Biochemist: The target is a putative transcriptional regulator from Actinomycetes, possibly just one domain of it.

Target sequence: MTIIDRMSRRGYAAGMSGVIDETHPGADELRLSAVLAALSDPARLAAVRALAAVDEVACTELQQRAGLTIGRSTFSYHQRVLREAGVLQARVRGARRMLSLRRDDLDANFPGLLDAVLDTAAEKL

Starting binder sequence: SLYSKEELRYLKFLAIVFLLIYAKRSGDEEVERRAAKEAKEVERMDDKEFDRYADELYRKYSEESLRGYREALYIFRYLMEYRDEIKRRRAQ

The predicted pose of the binder on its target:
Amino acid sequence: MTIIDRMSRRGYAAGMSGVIDETHPGADELRLSAVLAALSDPARLAAVRALAAVDEVACTELQQRAGLTIGRSTFSYHQRVLREAGVLQARVRGARRMLSLRRDDLDANFPGLLDAVLDTAAEKL
Amino acid sequence: SLYSKEELRYLKFLAIVFLLIYAKRSGDEEVERRAAKEAKEVERMDDKEFDRYADELYRKYSEESLRGYREALYIFRYLMEYRDEIKRRRAQ
């Protein structure tokens, strides 16, 4: 069994419509291996770098800011992987679904990790 | 080849993150500069170059030398475990 295989399991929260925040791990549930696997993909790194530049951004805007020319369903999959790993959170503000990095939770649990990831120049990896 | 494109990318990612976290936790500006340079070199490696580099990392760092750097130690372990797993599968 590989770390990658364990990280690929489906985990999105069906049936959570109507809540302000979509399902994600609590701060005490973050696992380093899950976070690393989520961040290792070039598309997900680009999304994280785009999120790092803002406090919050509409989900519909993040894909454009990250420069990703992938389909909407593929981007939704990547967003779900990041959320379920605990890298980002989603909340509803009126009619808009807003995304942000879980900076404080990541920094508290894994000091230096987010900064190191942002320094890796995601497109090269 | 020793690694698939995806495997090499993930291995390099783990190695680079390890170098940068270890250097940052040292609190030493010279160590940080060297780690940044080394990370750029890792980015350019092909699979054979990276494989030799991974062997060098294993020789340079030990659980004892990483004891005060828990996050770096965990990433180092994942790097070596994942690399070993890949090699076992390909030896079949």

Structural biologist: However plausible they seem, all the structures and binding effects here are computed, not measured.

Biochemist: Should the binder variant with Val17Ala and Glu85Pro bind worse than the starting design, our first reference?

Structural biologist: Yes, it is predicted to be worse. Val17 grazes the target's Leu113, Ala116 and Val117, while Glu85 makes no lasting contact. The variant has no reliable pose. Alanine may leave a gap, or proline may disrupt helix 5.

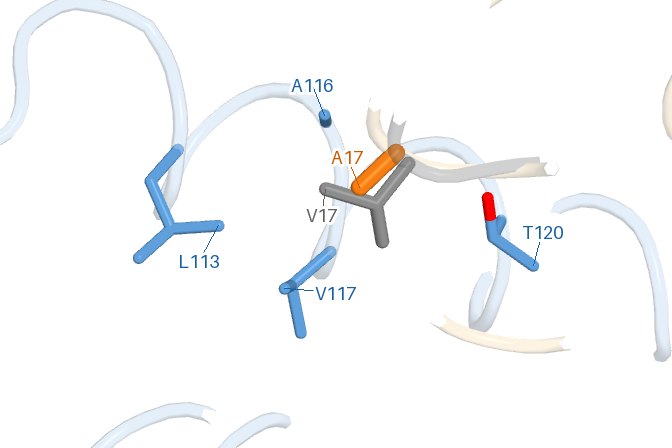
Val17Ala near the target's Leu113, Ala116 and Val117, with the old side chain gray, the new one orange and target residues blue. In every panel, a dashed line is a polar contact in that particular model; the description keeps to bonds found in a majority of the models.

Biochemist: Before I order Phe13Ile with Lys24Met and Glu43Asn, does that combination hurt binding?

Structural biologist: Yes, predicted binding suffers. In the reference, Phe13 rests on the target's Leu36, Leu39, Ser40 and Leu125, Lys24 brushes Asp115, and Glu43 lies against Lys124 and Leu125. The variant finds no convincing placement, and any of the three changes could be responsible.

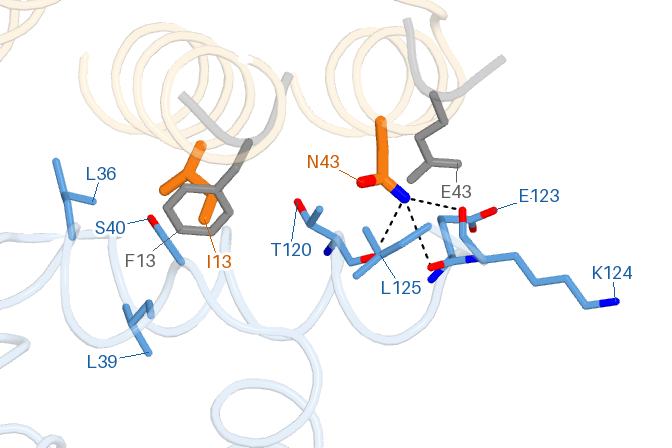
Phe13Ile and Glu43Asn with the target's Leu36, Leu39, Ser40, Lys124 and Leu125.

Biochemist: Is Phe13Glu alone harmful or helpful to the complex?

Structural biologist: Harmful in the prediction, with no trustworthy pose. It replaces an aromatic ring in helix 1 with a carboxylate, which is probably costly to bury among the target's leucines.

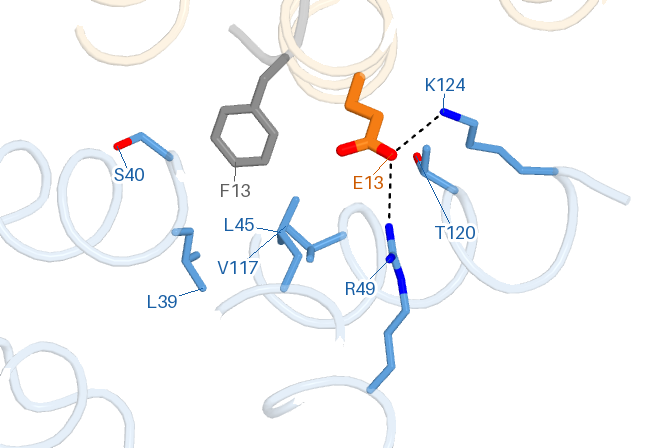
Phe13Glu with the target's Leu39, Ser40, Leu45 and Arg49.

Biochemist: Is binding preserved with Glu71Thr and Ile75Val?

Structural biologist: Preserved and greatly improved, as modelled, so this becomes the reference. Both sit in helix 5. Glu71 leans on the target's Pro111, whereas Thr71 nestles against Phe110 and hydrogen bonds to the Pro111 backbone. Ile75 only skims Leu32 and Leu36, but Val75 settles onto Leu32. Shorter side chains may let the helix seat better, though I cannot divide the credit.

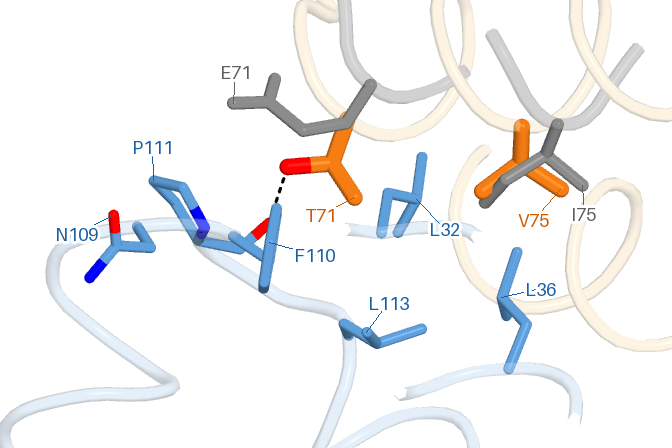
Glu71Thr and Ile75Val with the target's Leu32, Leu36, Phe110 and Pro111.

Biochemist: With Tyr10Ser, Phe13His and Lys40Tyr, is binding tightened or loosened?

Structural biologist: Greatly loosened, by the look of the prediction. Tyr10 covers the target's Leu36, Ala37 and Ser40 and hydrogen bonds to the Ala37 backbone, with Phe13 packed alongside. The binder's Lys40 has no stable partner here. No credible pose survives, perhaps because smaller, more polar residues replace both rings.

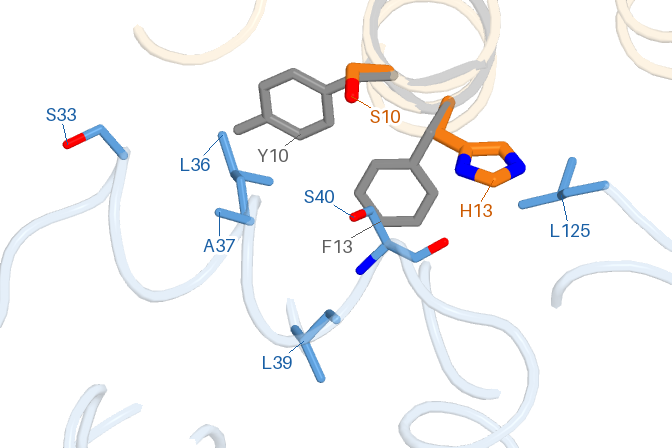
Tyr10Ser and Phe13His laid onto the earlier design's pose, near the target's Leu36, Ala37, Leu39 and Ser40.

Biochemist: Should Ile16Met with Val75Asp bind worse than the reference?

Structural biologist: Yes, far worse by prediction, and without a dependable pose. Ile16 only grazes the target's Leu125, while Val75 sits on Leu32. I suspect the charge placed against that leucine, but the methionine may contribute.

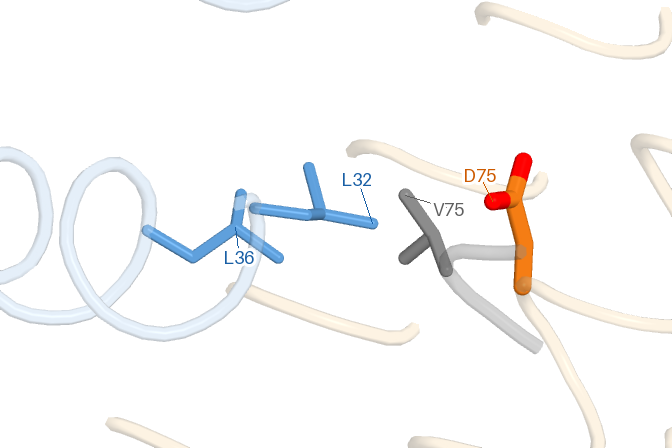
Val75Asp beside the target's Leu32 and Leu36.

Biochemist: Does Phe13Met hurt binding?

Structural biologist: Yes, predicted binding suffers badly, and the binder's placement becomes uncertain. Methionine is hydrophobic too, so greasiness alone seems insufficient. The target's Leu36, Leu39 and Ser40 apparently suit a flat, rigid ring better than a flexible chain.

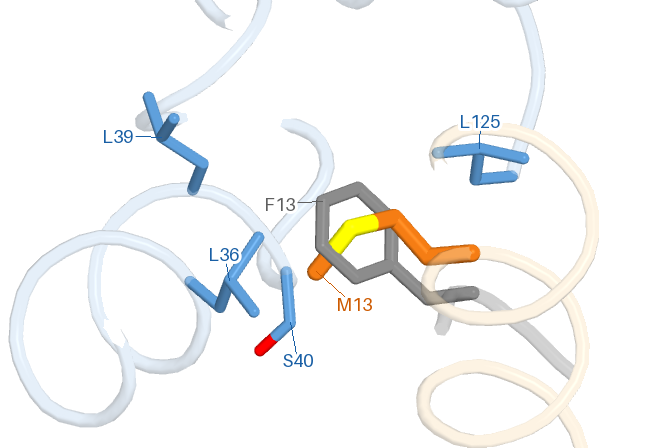
Phe13Met with the target's Leu36, Leu39 and Ser40.

Biochemist: Are Phe13Val and Ile21Val together harmful or helpful?

Structural biologist: Very harmful in the model, which offers no firm pose. Phe13 gives up its ring, and Ile21, which rests on the target's Leu113 and Ala116, loses a methyl group. Either could leave the interface underfilled.

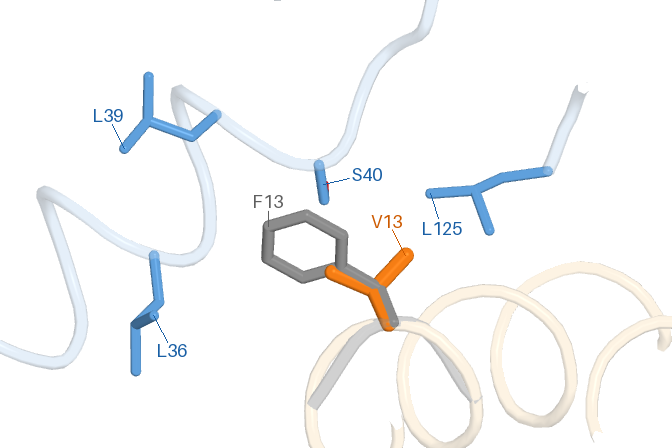
Phe13Val laid onto the earlier design's pose, near the target's Leu36, Leu39 and Ser40.

Biochemist: Is binding preserved in the Lys24Glu variant?

Structural biologist: No, it is predicted to fall sharply. Lys24, in helix 1, lies along the target's Asp115 and forms a salt bridge with Asp119. Glutamate yields no reliable pose, probably because it turns attraction to those aspartates into repulsion.

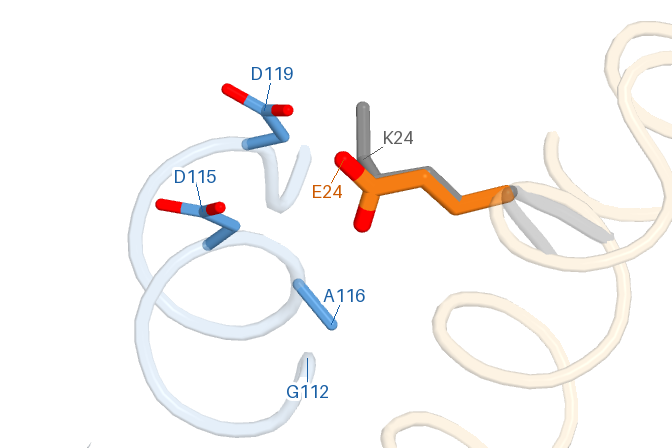
Lys24Glu laid onto the earlier design's pose, near the target's Asp115 and Asp119.

Biochemist: With Leu14Arg, is binding tightened or loosened?

Structural biologist: Much loosened, the prediction suggests. Leu14, also in helix 1, touches the target's Leu36, and with arginine no convincing complex emerges. A long, charged side chain probably fits poorly beside that hydrophobic surface.

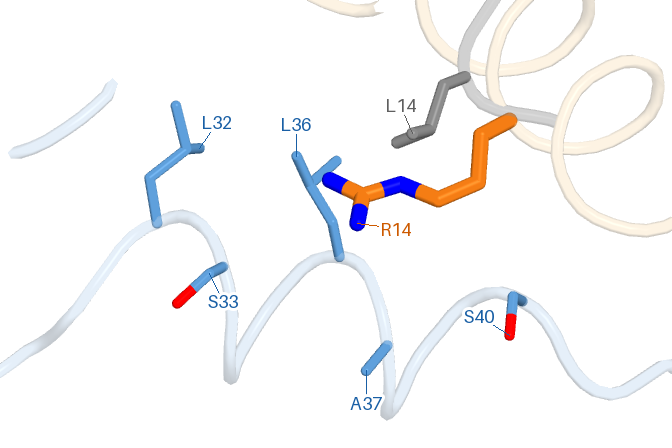
Leu14Arg laid onto the earlier design's pose, near the target's Leu32, Ser33 and Leu36.

Biochemist: Should the Tyr10Phe variant bind worse than the reference?

Structural biologist: No, it is expected to bind better, and it becomes the new reference. Phe10 keeps the packing on the target's Leu36, Ala37 and Ser40 while giving up the hydrogen bond to the Ala37 backbone. The ring seems to be what matters, and the hydroxyl's bond may not repay the cost of shedding its water.

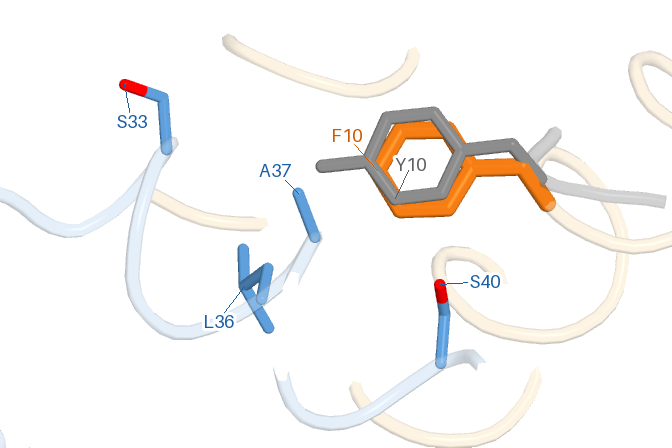
Tyr10Phe with the target's Leu36, Ala37 and Ser40.

Biochemist: Before I order Arg34Glu with Arg44Glu, do they hurt binding?

Structural biologist: Yes, computed binding suffers. Neither of these helix 2 positions holds a contact with the target, before or after, so the contacts don't explain it. Two charge reversals might affect the binder's own fold or its overall attraction to the target.

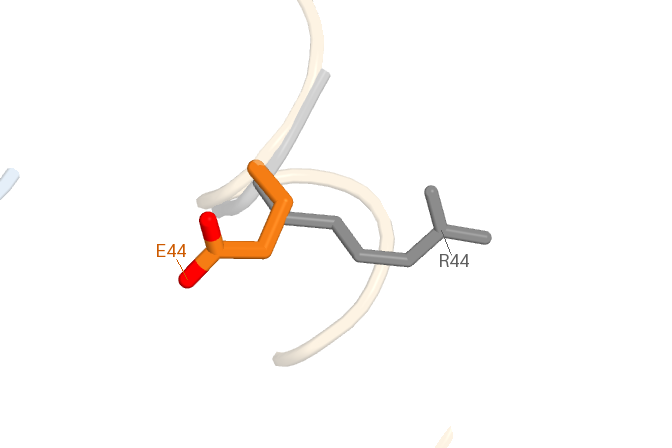
Arg44Glu, with no target residue close enough to be drawn.

Biochemist: Is Arg9Glu with Lys37Ile harmful or helpful?

Structural biologist: Harmful, as predicted. Arg9 brushes the target's Ser40 and Pro42, and Glu9 loses that touch. Binder position 37 makes no persistent contact with either side chain. So light a contact is at best a partial explanation.

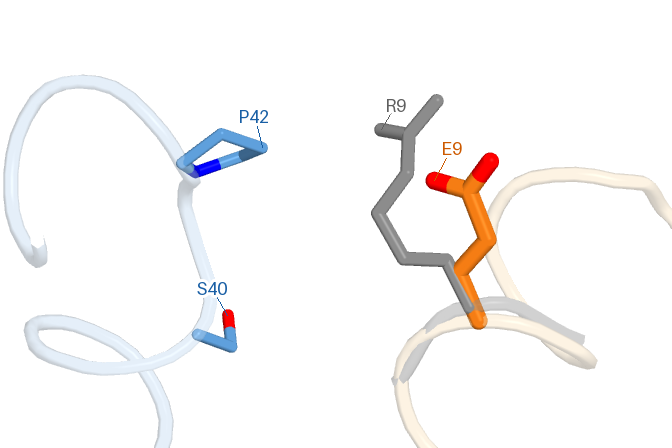
Arg9Glu near the target's Ser40 and Pro42.

Biochemist: Is binding preserved with Leu14Ile, Ala36Lys and Arg44Glu?

Structural biologist: Preserved and improved in the model, so all three carry forward into the reference. Ile14 lets go of the target's Leu36, the binder's Lys36 loses the alanine's faint touch on Glu123, and position 44 stays out of contact. Meanwhile, Val75's packing on the target's Leu32 reappears. The binder may settle slightly differently, but no single substitution can claim the gain. Arg44Glu has now appeared in both a weaker and a stronger predicted binder.

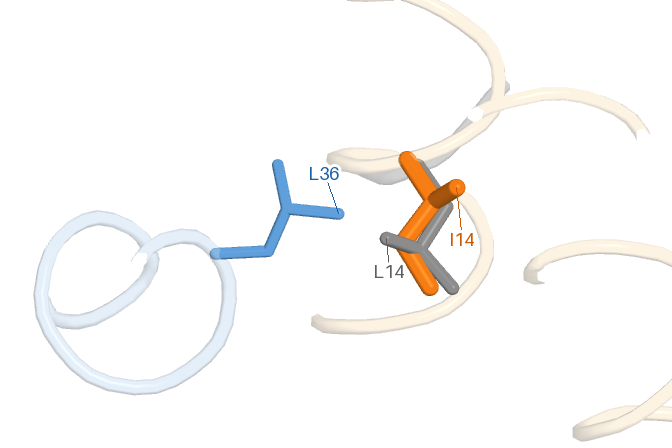
Leu14Ile near the target's Leu36.

Biochemist: With Ala35Gly, Lys37Glu and Lys48Arg, is binding tightened or loosened?

Structural biologist: Seemingly neither, by prediction, so the reference stands. These positions in helices 2 and 3 make no sustained contact with the target in either design. Arg9 gains a hydrogen bond to the backbone of the target's Ser40, with no evident benefit.

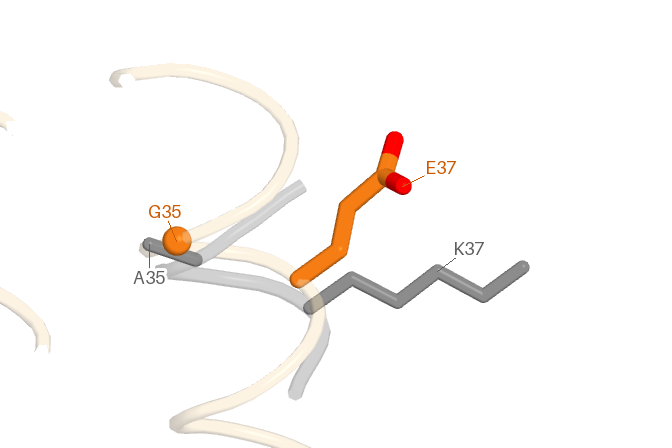
Ala35Gly and Lys37Glu, with no target residue close enough to be drawn.

Biochemist: Should Arg9Trp with Ile21Leu and Glu43Asp bind worse than the reference?

Structural biologist: Yes, it is predicted to be far worse, despite new contacts. Where Arg9 grazes the target's Pro42, Trp9 spreads over Ser40, Asp41 and Pro42. Position 43 trades a light touch on Ala121 for packing on Leu125, and the binder's Ile14 and Tyr74 reach Leu36 and Leu32, respectively. But Leu21 meets Gly112 instead of Leu113 and Ala116, and both Phe10 and Phe13 lose Leu36. I infer that the binder shifts, exchanging central packing for less useful contacts.

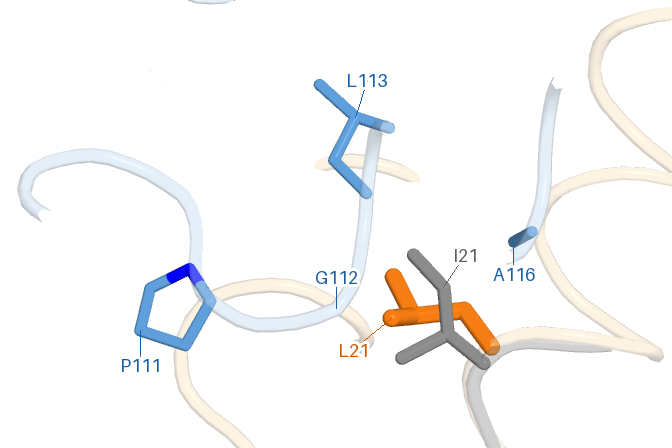
Ile21Leu with the target's Gly112, Leu113 and Ala116.

Biochemist: Does Asp47Glu hurt binding?

Structural biologist: No, it is essentially neutral in the prediction, and we keep the reference. This helix 3 position keeps its charge and stays clear of the target. Arg9 picks up a hydrogen bond to the backbone of the target's Ser40, and Val17 rests on Val117, without changing the outcome.

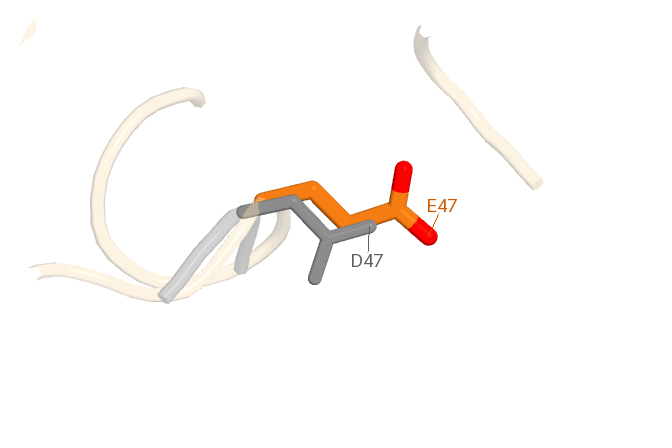
Asp47Glu, with no target residue close enough to be drawn.

Biochemist: Are Phe13Tyr and Thr71Leu together harmful or helpful?

Structural biologist: Very harmful, as modelled, with no believable pose. Tyrosine adds a hydroxyl to the ring that sits against the target's Leu36, Leu39, Ser40 and Val117. Leucine removes the threonine hydroxyl and adds bulk where Thr71 meets Phe110 and hydrogen bonds to Pro111. Either could spoil the fit.

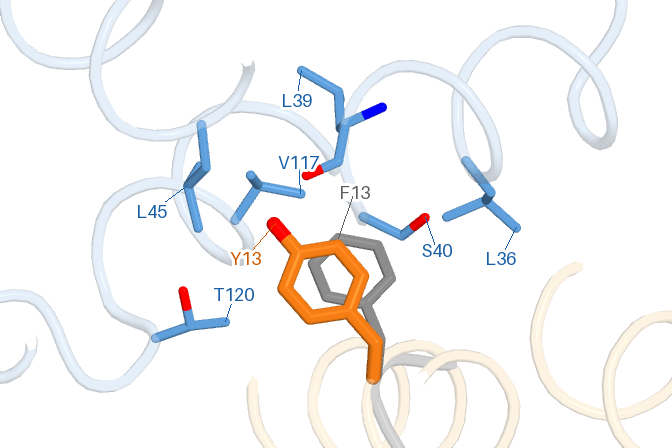
Phe13Tyr laid onto the earlier design's pose, near the target's Leu36, Leu39, Ser40 and Val117.

Biochemist: Which design comes out best overall?

Structural biologist: The one carrying Tyr10Phe, Leu14Ile, Ala36Lys, Arg44Glu, Glu71Thr and Ile75Val. It is predicted to bind far better than the start, with a confidently modelled interface.

Final binder sequence: SLYSKEELRFLKFIAIVFLLIYAKRSGDEEVERRAKKEAKEVEEMDDKEFDRYADELYRKYSEESLRGYRTALYVFRYLMEYRDEIKRRRAQ

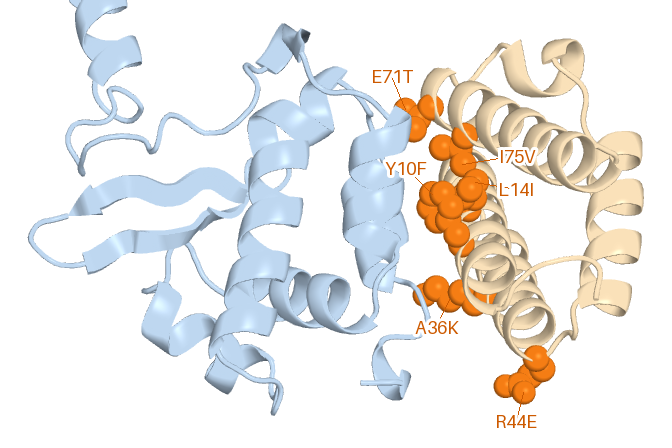
The whole final complex, with the target pale blue, the binder pale orange and the side chains that differ from the start as orange spheres.

Biochemist: So what does this target want from a binder?

Structural biologist: The predictions favor hydrophobic packing from helices 1 and 5, edged with polar contacts. In helix 1, that means phenylalanines at 10 and 13 over the target's Leu36 and Ser40, Leu20 and Ile21 around its Ala116, and a positive Lys24 facing Asp115 and Asp119. In helix 5, they favor a small, polar Thr71 at the target's Phe110 and Pro111 together with a compact Val75 on Leu32. Tyr78 also rests on the target's Ser33 and Leu36, Arg70 hydrogen bonds to the Asn109 backbone, and the binder's Lys40 pairs with Glu123, though no variant isolates those contributions.

The predictions argue against replacing Phe13, since every variant that does so fares worse, although only glutamate and methionine appear alone. They also disfavor an acid at 24, arginine at 14 and probably a charge at 75, as well as extra peripheral contacts that come at the expense of the aromatic packing on the target's Leu36.